The target is a lipocalin-like domain-containing protein from Alphaproteobacteria.

Target sequence: MADAAALLGTWRMVSWTRTAVATGKITDAMGADPIGYIAYHADGRMMALVVDRHRAKLKGTTPTDDEKVALFDSMLAYSASYTLDDDKVVHHVDAAWNPAWGVSDLIRPYTLEGDTLVISGAPGEDPVTGEAVIYRMEFRKVR

Starting minibinder sequence: SRFSPERVAELIRLAAEAFPEVREDLERLRDAFLASHADNPEYRRFALAILREILRAPERAEHAVDIFEEYARRQ

Predicted complex (target, then binder):
């Protein structure tokens, strides 16, 4: 059983990858070196913010329509309450940058070893190729 | 939101009728999908991706369904 106390804190993303079911090919889900954090709090809240490190640079102070699309597509941000169930954390999303996040709970198998948190086994579809994929997110504890 | 659980199940059923060489594998896929997590949009997208992989590479169908069943059990 995962220790609820061990999950508490701020975790810096090390990688966010997807593995194609058919081939075993691994690709990046948020760029080669995503920048972001997931945080779990004792009050039962969690927050996630991740961006592609190389997301579009603005030409001015107000993004153009094309820049807004590119920026929206190169990030993930949401808040949730969470519950623990054996080897899974369930995120009950209540606010997200994309309203499609929060239609249903996010069920996230995970492991903790020392200062490393891995959320792996979440299924999906590659948004570019349509391939069946399994996601893996790895984090390191921040103090 | 694009595809309800019922629509996903129907697409798998139609594929099983159209492609006899993978019929049993597709019936396994449909059963596993309906038995667990059909109301989860992530799982609906995953099921459709598995369906496409089976049709693209029928010789790998058993492996693809085994993987789907494994992840359905873990949830």
């Amino acid at each position: 059983m995962a220790d609820a106390a061990a999950l508490l804190g701020t975790w810096r993303m090390v990688s966010w990858t997807r593995t194609a079911v058919a081939t075993g090919k691994i690709t990046d889900a948020m760029g080669a070196d995503p920048i972001g954090y997931i945080a779990y709090h004792a009050d039962g809240r969690m927050m996630a913010l991740v961006v592609d490190r190389h997301r579009a640079k603005l030409k001015g102070t107000t993004p153009t329509d094309d820049e807004k699309v590119a920026l929206f597509d190169s990030m993930l941000a949401y808040s949730a309450s969470y519950t623990l169930d054996d080897d899974k954390v369930v995120h009950h999303v209540d606010a997200a940058w994309n309203p499609a996040w929060g239609v249903s709970d996010l069920i996230r198998p995970y492991t903790l070893e020392g200062d490393t948190l891995v959320i792996s086994g979440a299924p999906g579809e590659d948004p570019v190729t349509g391939e069946a994929v399994i996601y893996r997110m790895e984090f390191r504890k921040v103090r | 939101s694009r595809f309800s659980p019922e629509r996903v199940a129907e697409l798998i059923r139609l594929a099983a009728e159209a492609f006899p060489e993978v019929r049993e594998d597709l019936e396994r896929l449909r059963d596993a999908f309906l038995a667990s997590h059909a109301d989860n949009p992530e799982y609906r997208r995953f099921a459709l991706a598995i369906l496409r992989e089976i049709l693209r590479a029928p010789e790998r169908a058993e492996h693809a369904v085994d993987i789907f069943e494994e992840y359905a059990r873990r949830q």

All structures and binding effects described here were predicted by computation, and none was measured.

## Trial 1: I67S

I67S, in helix 4 of the binder, ranked worse than the starting design, which remained the reference, the best design so far. The mutation traded a branched hydrophobic side chain for a small polar one. Neither design had a reliable pose on the target, so contacts could not explain the drop.

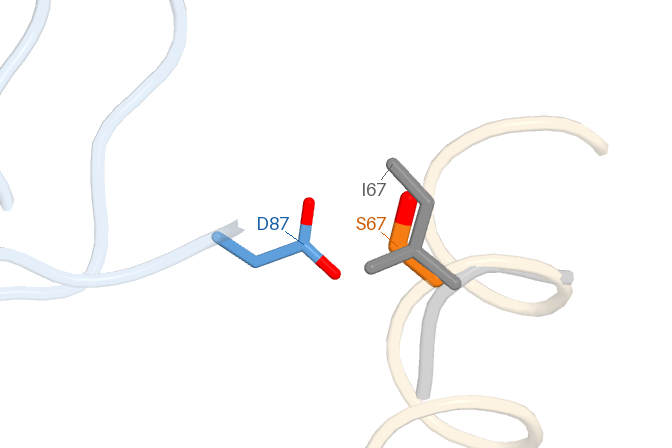
I67S near target Asp87, with the old binder laid onto the new pose, the old side chain in gray, the new one in orange and the target in blue. These views use one predicted model apiece and draw its polar contacts as dashes; some don't hold up in repeat predictions, and the text doesn't count them.

## Trial 2: H37D/E42A/D66E

H37D/E42A/D66E also ranked worse and was dropped. It put an acid in a binder loop, removed one from helix 3 and lengthened another in helix 4. The binder's placement was still uncertain, leaving no interaction to blame.

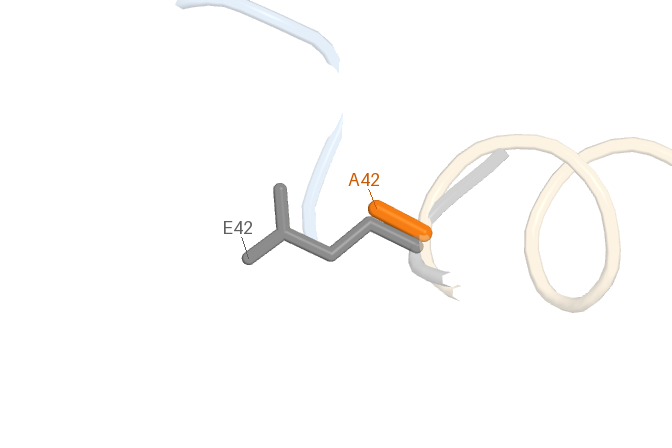
E42A, with the old binder laid onto the new pose and no target residue close enough to draw.

## Trial 3: A9L/A64Y/R74Y

With A9L/A64Y/R74Y, the design ranked far better and became the reference. For the first time, the binder had a credible pose. Its Tyr64, in helix 4, packed against target Val21 and Ala22, while Tyr74, in a loop near the binder's end, lay against target Lys88. Leu9, in helix 1, made no consistent contact.

A tyrosine ring can cover small hydrophobic residues beyond an alanine's reach, and it avoids the repulsion an arginine could meet beside a lysine. Either effect may have helped, but the three mutations were not tested separately.

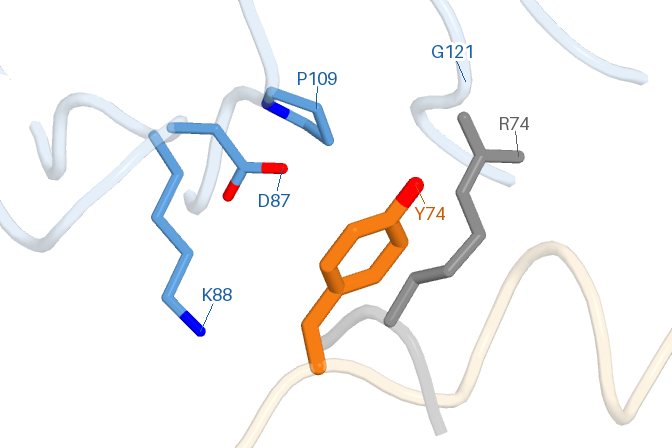
R74Y with target Asp87, Lys88, Pro109 and Gly121.

## Trial 4: F19R/P41R/H63F

F19R/P41R/H63F ranked better, and all three mutations were carried forward. In binder helix 3, Pro41 had rested against target Ser104. Arg41 instead packed against target Val103 and made a backbone hydrogen bond to Ser104. In helix 4, His63 had lacked a steady partner, whereas Phe63 reached target Val21. Loop position 19 stayed out of the interface.

Binder Arg45 also gained a salt bridge with target Glu125. Replacing proline frees a backbone amide for hydrogen bonding, and phenylalanine suits a valine surface, so both are plausible contributors to the shared gain.

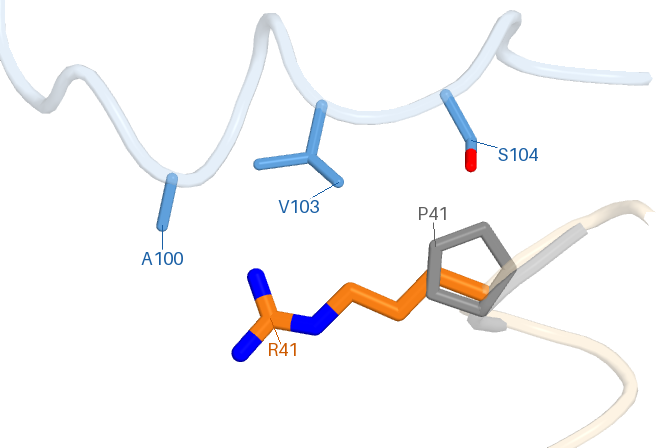
P41R beside target Ala100, Val103 and Ser104.

## Trial 5: F3E/S4T/D31R

The design carrying F3E/S4T/D31R ranked better and took over as the reference. Binder positions 3 and 4 sat in the opening loop and position 31 in helix 2, and none engaged the target steadily before or after. The contacts did not explain the improvement, which may have come from the binder's own fold or surface charge.

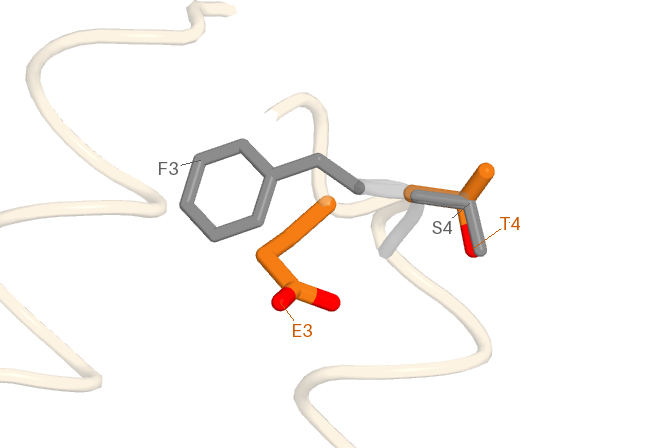
F3E and S4T, with no target residue near enough to show.

## Trial 6: H37V/E42W/R60L

H37V/E42W/R60L ranked far worse and was discarded. In the reference, binder loop residue His37 packed against target Ile107, Glu42 in helix 3 formed a salt bridge with target Arg108, and loop residue Arg60 hydrogen-bonded to the backbone of target Ala22.

The variant had no dependable pose. Tryptophan cannot supply glutamate's charge, and a leucine side chain cannot donate a hydrogen bond, so lost polar pairing is a likely cause, though no single mutation could be held responsible.

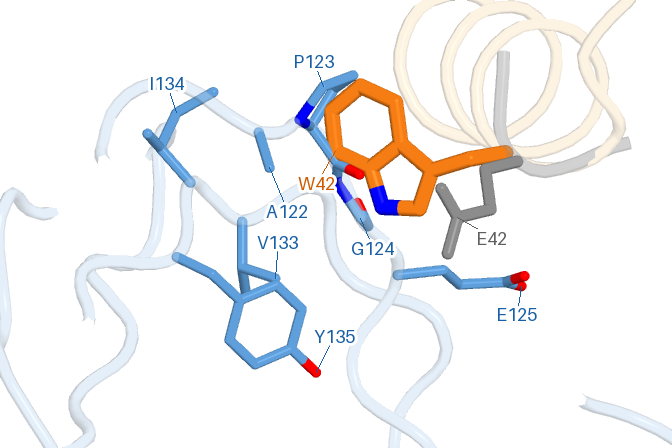
E42W laid onto the earlier pose, with target residues including Pro123, Glu125, Ile134 and Tyr135.

## Trial 7: A57E

On its own, A57E ranked better, giving a new reference. Ala57, in the loop after binder helix 3, had made no lasting contact, and Glu57 only grazed target Ala22. Meanwhile, binder Gln75 lost a backbone hydrogen bond to target Lys88. These changes offered little reason for a gain, although glutamate may simply have suited a loop at the edge of the interface.

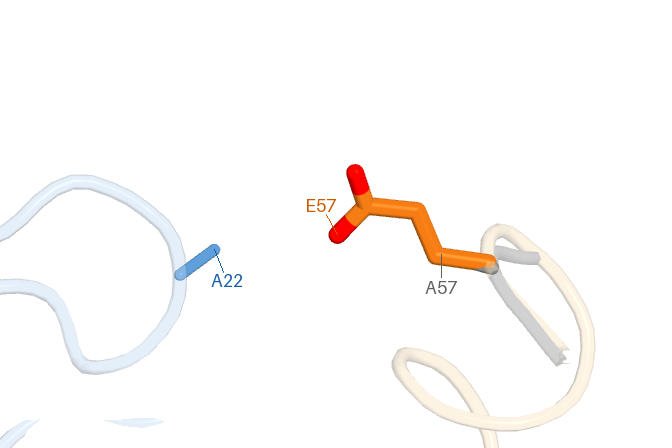
A57E next to target Ala22.

## Trial 8: R30L

R30L ranked far worse, so the arginine stayed. Binder Arg30, in helix 2, had no regular contact with the target, yet with leucine there the binder could no longer be placed with confidence. Direct contacts could not account for this. Perhaps the charged side chain supported the binder's own structure.

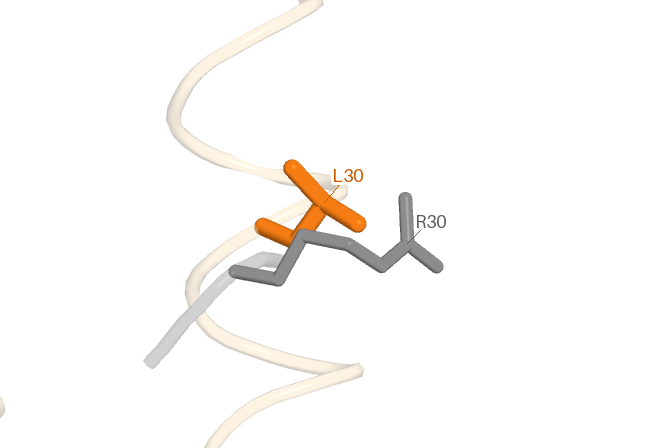
R30L laid onto the earlier pose, with no target residue within drawing range.

## Trial 9: N40E

Introducing N40E made the design rank far worse, and the reference was retained. Binder Asn40, in the loop leading into helix 3, had hydrogen-bonded to the backbone of target Asp105. With Glu40, the pose became uncertain.

Glutamate is longer than asparagine, lacks its side-chain hydrogen bond donor and would bring a negative charge toward that aspartate. Any of these differences could have spoiled the fit.

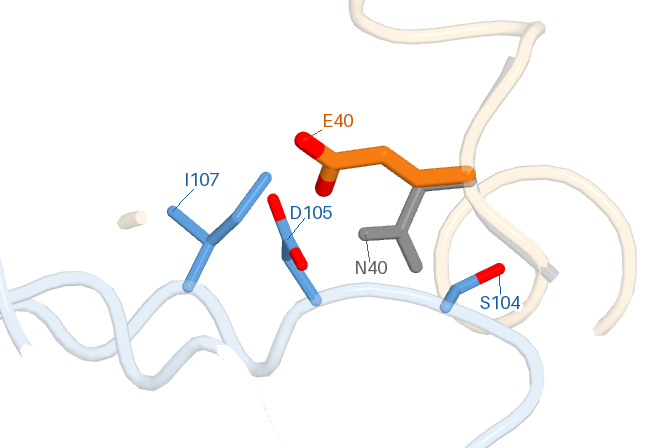
N40E laid onto the earlier pose, beside target Ser104, Asp105 and Ile107.

## Trial 10: D39G

D39G ranked about the same as the reference and was not adopted. In this binder loop, aspartate and glycine alike only brushed target Ser104. The side chain apparently contributed little, even though it sat right next to the binder's sensitive Asn40.

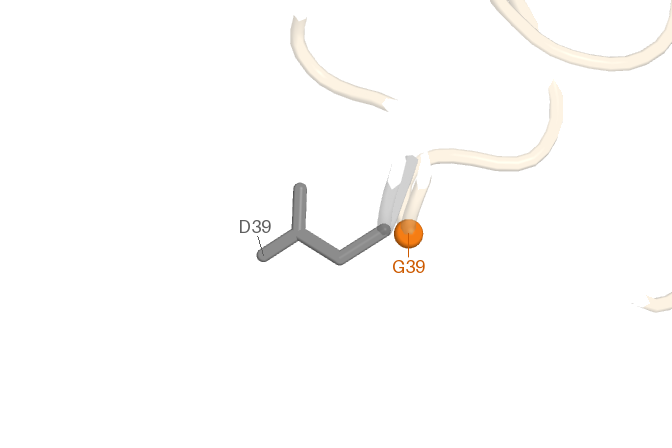
D39G, with no target residue close enough to appear.

## Trial 11: A72S

A72S left the ranking essentially unchanged, and alanine was kept. Neither side chain at this position in binder helix 4 held a target contact. Elsewhere, binder Phe46 stopped packing against target Gly124, which suggests that this part of its footprint was dispensable.

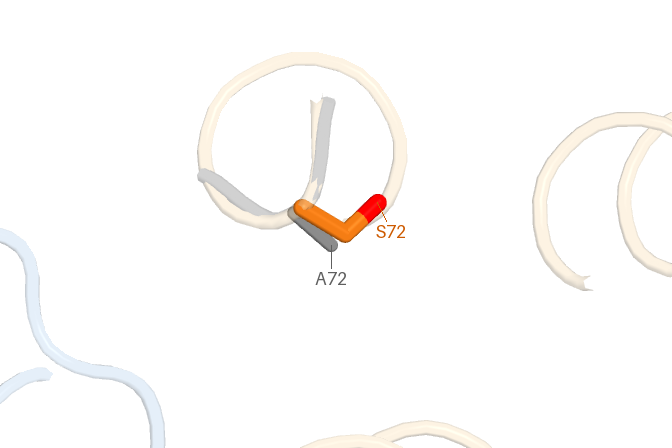
A72S, with no target residue near enough to draw.

## Trial 12: Y43M

The Y43M variant ranked far worse and was set aside. Tyr43, in binder helix 3, had lain against Ile107 and Pro123 on the target's strands, and the methionine version found no convincing pose. Methionine is hydrophobic too, but it is narrow and flexible. This patch seemed to need something more specific, probably the broad, rigid face of a ring.

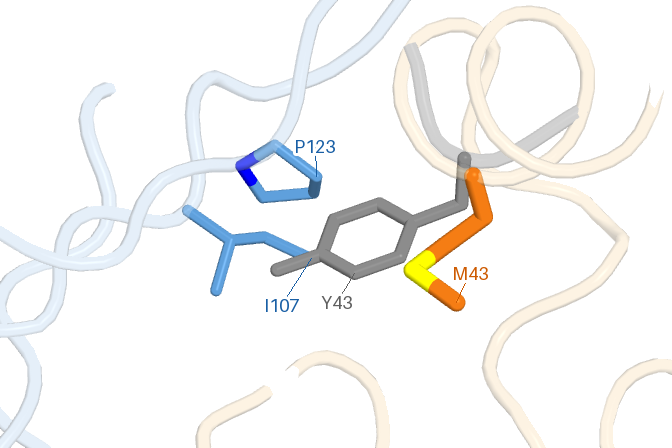
Y43M laid onto the earlier pose, with target Ile107 and Pro123.

## Trial 13: R45A/R60V/F63P

R45A/R60V/F63P ranked far worse and went no further. In binder helix 3, Ala45 still touched target Glu125 but could not form arginine's salt bridge. Loop residue Val60 lost the hydrogen bond to target Ala22, and Pro63 in helix 4 lost the packing against target Val21.

Binder Phe46 picked up a contact with that valine, evidently without making up the difference. The lost interactions probably added together, and proline may also have distorted its helix.

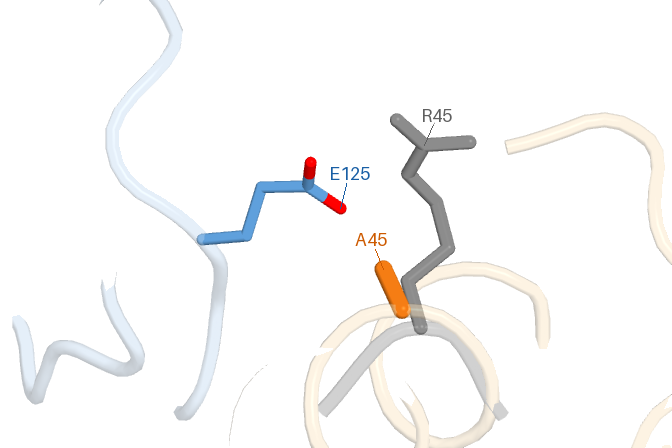
R45A beside target Glu125.

## Trial 14: R45H/F63M/Y71E

Together, R45H/F63M/Y71E ranked far worse, leaving the reference in place. Binder His45 kept only a glancing contact with target Glu125 in place of the salt bridge, and Met63 scarcely reached target Val21. In helix 4, Tyr71 had covered target Gly121 and Ile134, while Glu71 met only the isoleucine.

Binder Phe46 also lost its contact with target Ile134. A close approach of like charges, between binder Glu53 and target Glu131, disappeared, but any relief was apparently outweighed by thinner packing and the missing salt bridge.

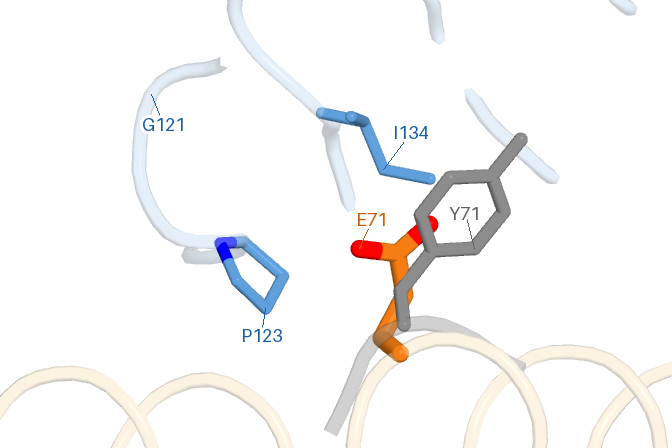
Y71E with target Gly121, Pro123 and Ile134.

## Trial 15: N40D/Y71N/R73P

N40D/Y71N/R73P ranked far worse and was rejected. No trustworthy pose remained. Binder Asp40 kept asparagine's size but lacked the amide that probably bonded to the backbone of target Asp105, and Asn71 had no ring to lay over target Gly121 and Ile134. Binder loop residue Arg73 had made no stable contact, though proline could have constrained the chain there.

The result agreed with the earlier losses involving positions 40 and 71, without separating their effects.

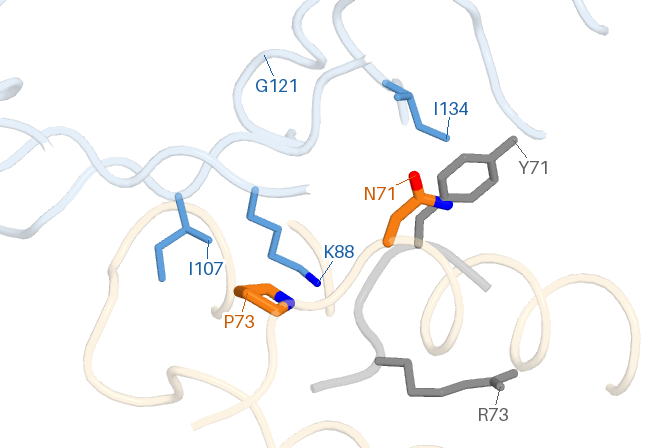
Y71N and R73P with target Lys88, Ile107, Gly121 and Ile134.

## Trial 16: A49I/I50M/R56V

With A49I/I50M/R56V, all in binder helix 3, the design ranked far worse and was not kept. Ala49 and Ile50 had both packed against target Ala132, while Arg56 had only skimmed target Ala22. The variant lacked a well-defined pose.

Contact between two alanines suggests that the helix ran close to the target strand, where a bulkier isoleucine might not fit. The other two mutations could also have contributed.

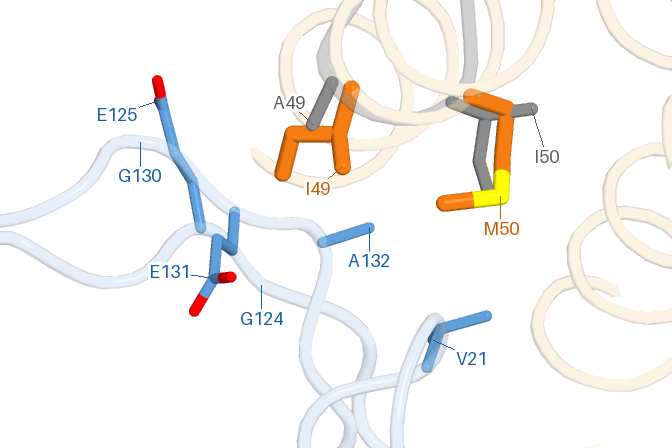
A49I and I50M laid onto the earlier pose, with target residues including Val21, Glu125, Glu131 and Ala132.

## Trial 17: F46Y/E53F/Y71R

F46Y/E53F/Y71R ranked far worse, and the reference stood. In binder helix 3, Phe46 had nestled among target Pro123, Gly124, Ala132 and Ile134. Binder Glu53 had hydrogen-bonded to the backbone of target Ala132, despite the nearby negative charge of target Glu131.

The variant could not be placed reliably. Tyr46 may have pushed a hydroxyl into a nonpolar patch, Phe53 had no side-chain group for hydrogen bonding, and Arg71 put a charge where a ring had covered target Ile134. Their separate costs remained unknown.

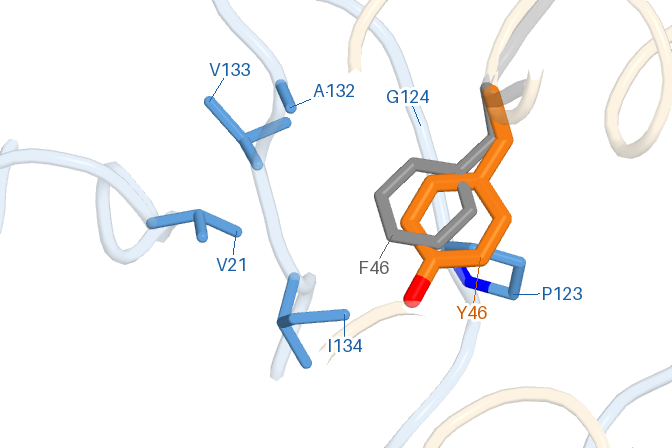
F46Y laid onto the earlier pose, with target residues including Pro123, Gly124, Ala132 and Ile134.

## Trial 18: H37Y/F46M/Y71I

The combination H37Y/F46M/Y71I ranked far worse and was dropped. It enlarged the binder residue that had faced target Ile107 and removed the rings at positions 46 and 71, both of which had touched target Ile134. The pose was again uncertain. Since methionine and isoleucine are hydrophobic, shape may have mattered as much as hydrophobicity, although H37Y could not be ruled out as the cause.

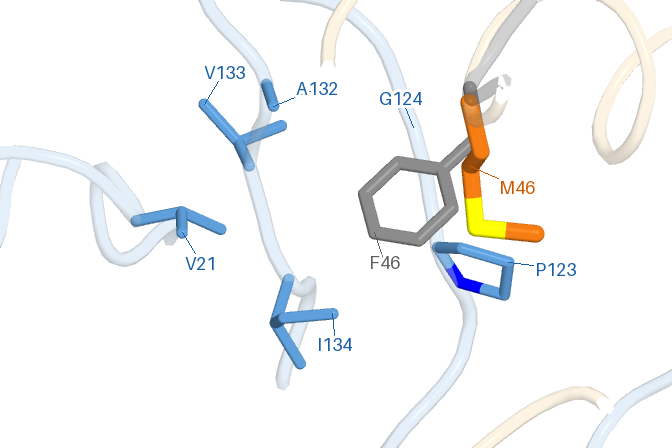
F46M laid onto the earlier pose, with target residues including Pro123, Gly124, Ala132 and Ile134.

## The best design and what the target wants

The best design came from trial 7. It carried A9L/A64Y/R74Y, F19R/P41R/H63F, F3E/S4T/D31R and A57E, ranked far better than the start and had a confidently predicted interface.

Final sequence: SRETPERVLELIRLAAEARPEVREDLERLRRAFLASHADNREYRRFALAILREILREPERAEFYVDIFEEYARYQ

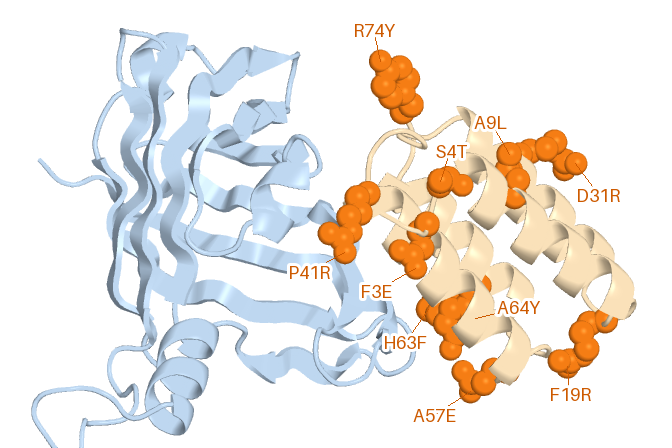
The final complex, with the target in pale blue, the binder in pale orange and side chains that differ from the start as orange spheres.

The predictions favor a binder that lays aromatic rings over the target's nonpolar patches. In helix 3, that meant Tyr43 against target Ile107 and Pro123, and Phe46 across target Pro123, Gly124, Ala132 and Ile134, with compact Ala49 and hydrophobic Ile50 meeting target Ala132. Helix 4 supplied Tyr71 over target Gly121 and Ile134, and gathered Phe63, Tyr64 and Ile67 around target Val21. Of these rings, only Tyr43 was tested alone.

Around that core, the predictions favor matched polar partners: acidic Glu42 for target Arg108, basic Arg45 and Arg52 for target Glu125, and hydrogen bonds from Asn40 and Arg60 to the target backbone at Asp105 and Ala22. Binder His37 and Arg41 added packing against target Ile107 and Val103, respectively.

For predicted binding, the changes to avoid are an acid at binder position 40, nonaromatic replacements for the interface rings and, judging from combined mutations, the loss of salt bridges or extra bulk against target Ala132. Positions outside the interface also deserve care, since F3E/S4T/D31R and R30L moved the ranking in opposite directions from sites with no steady target contact.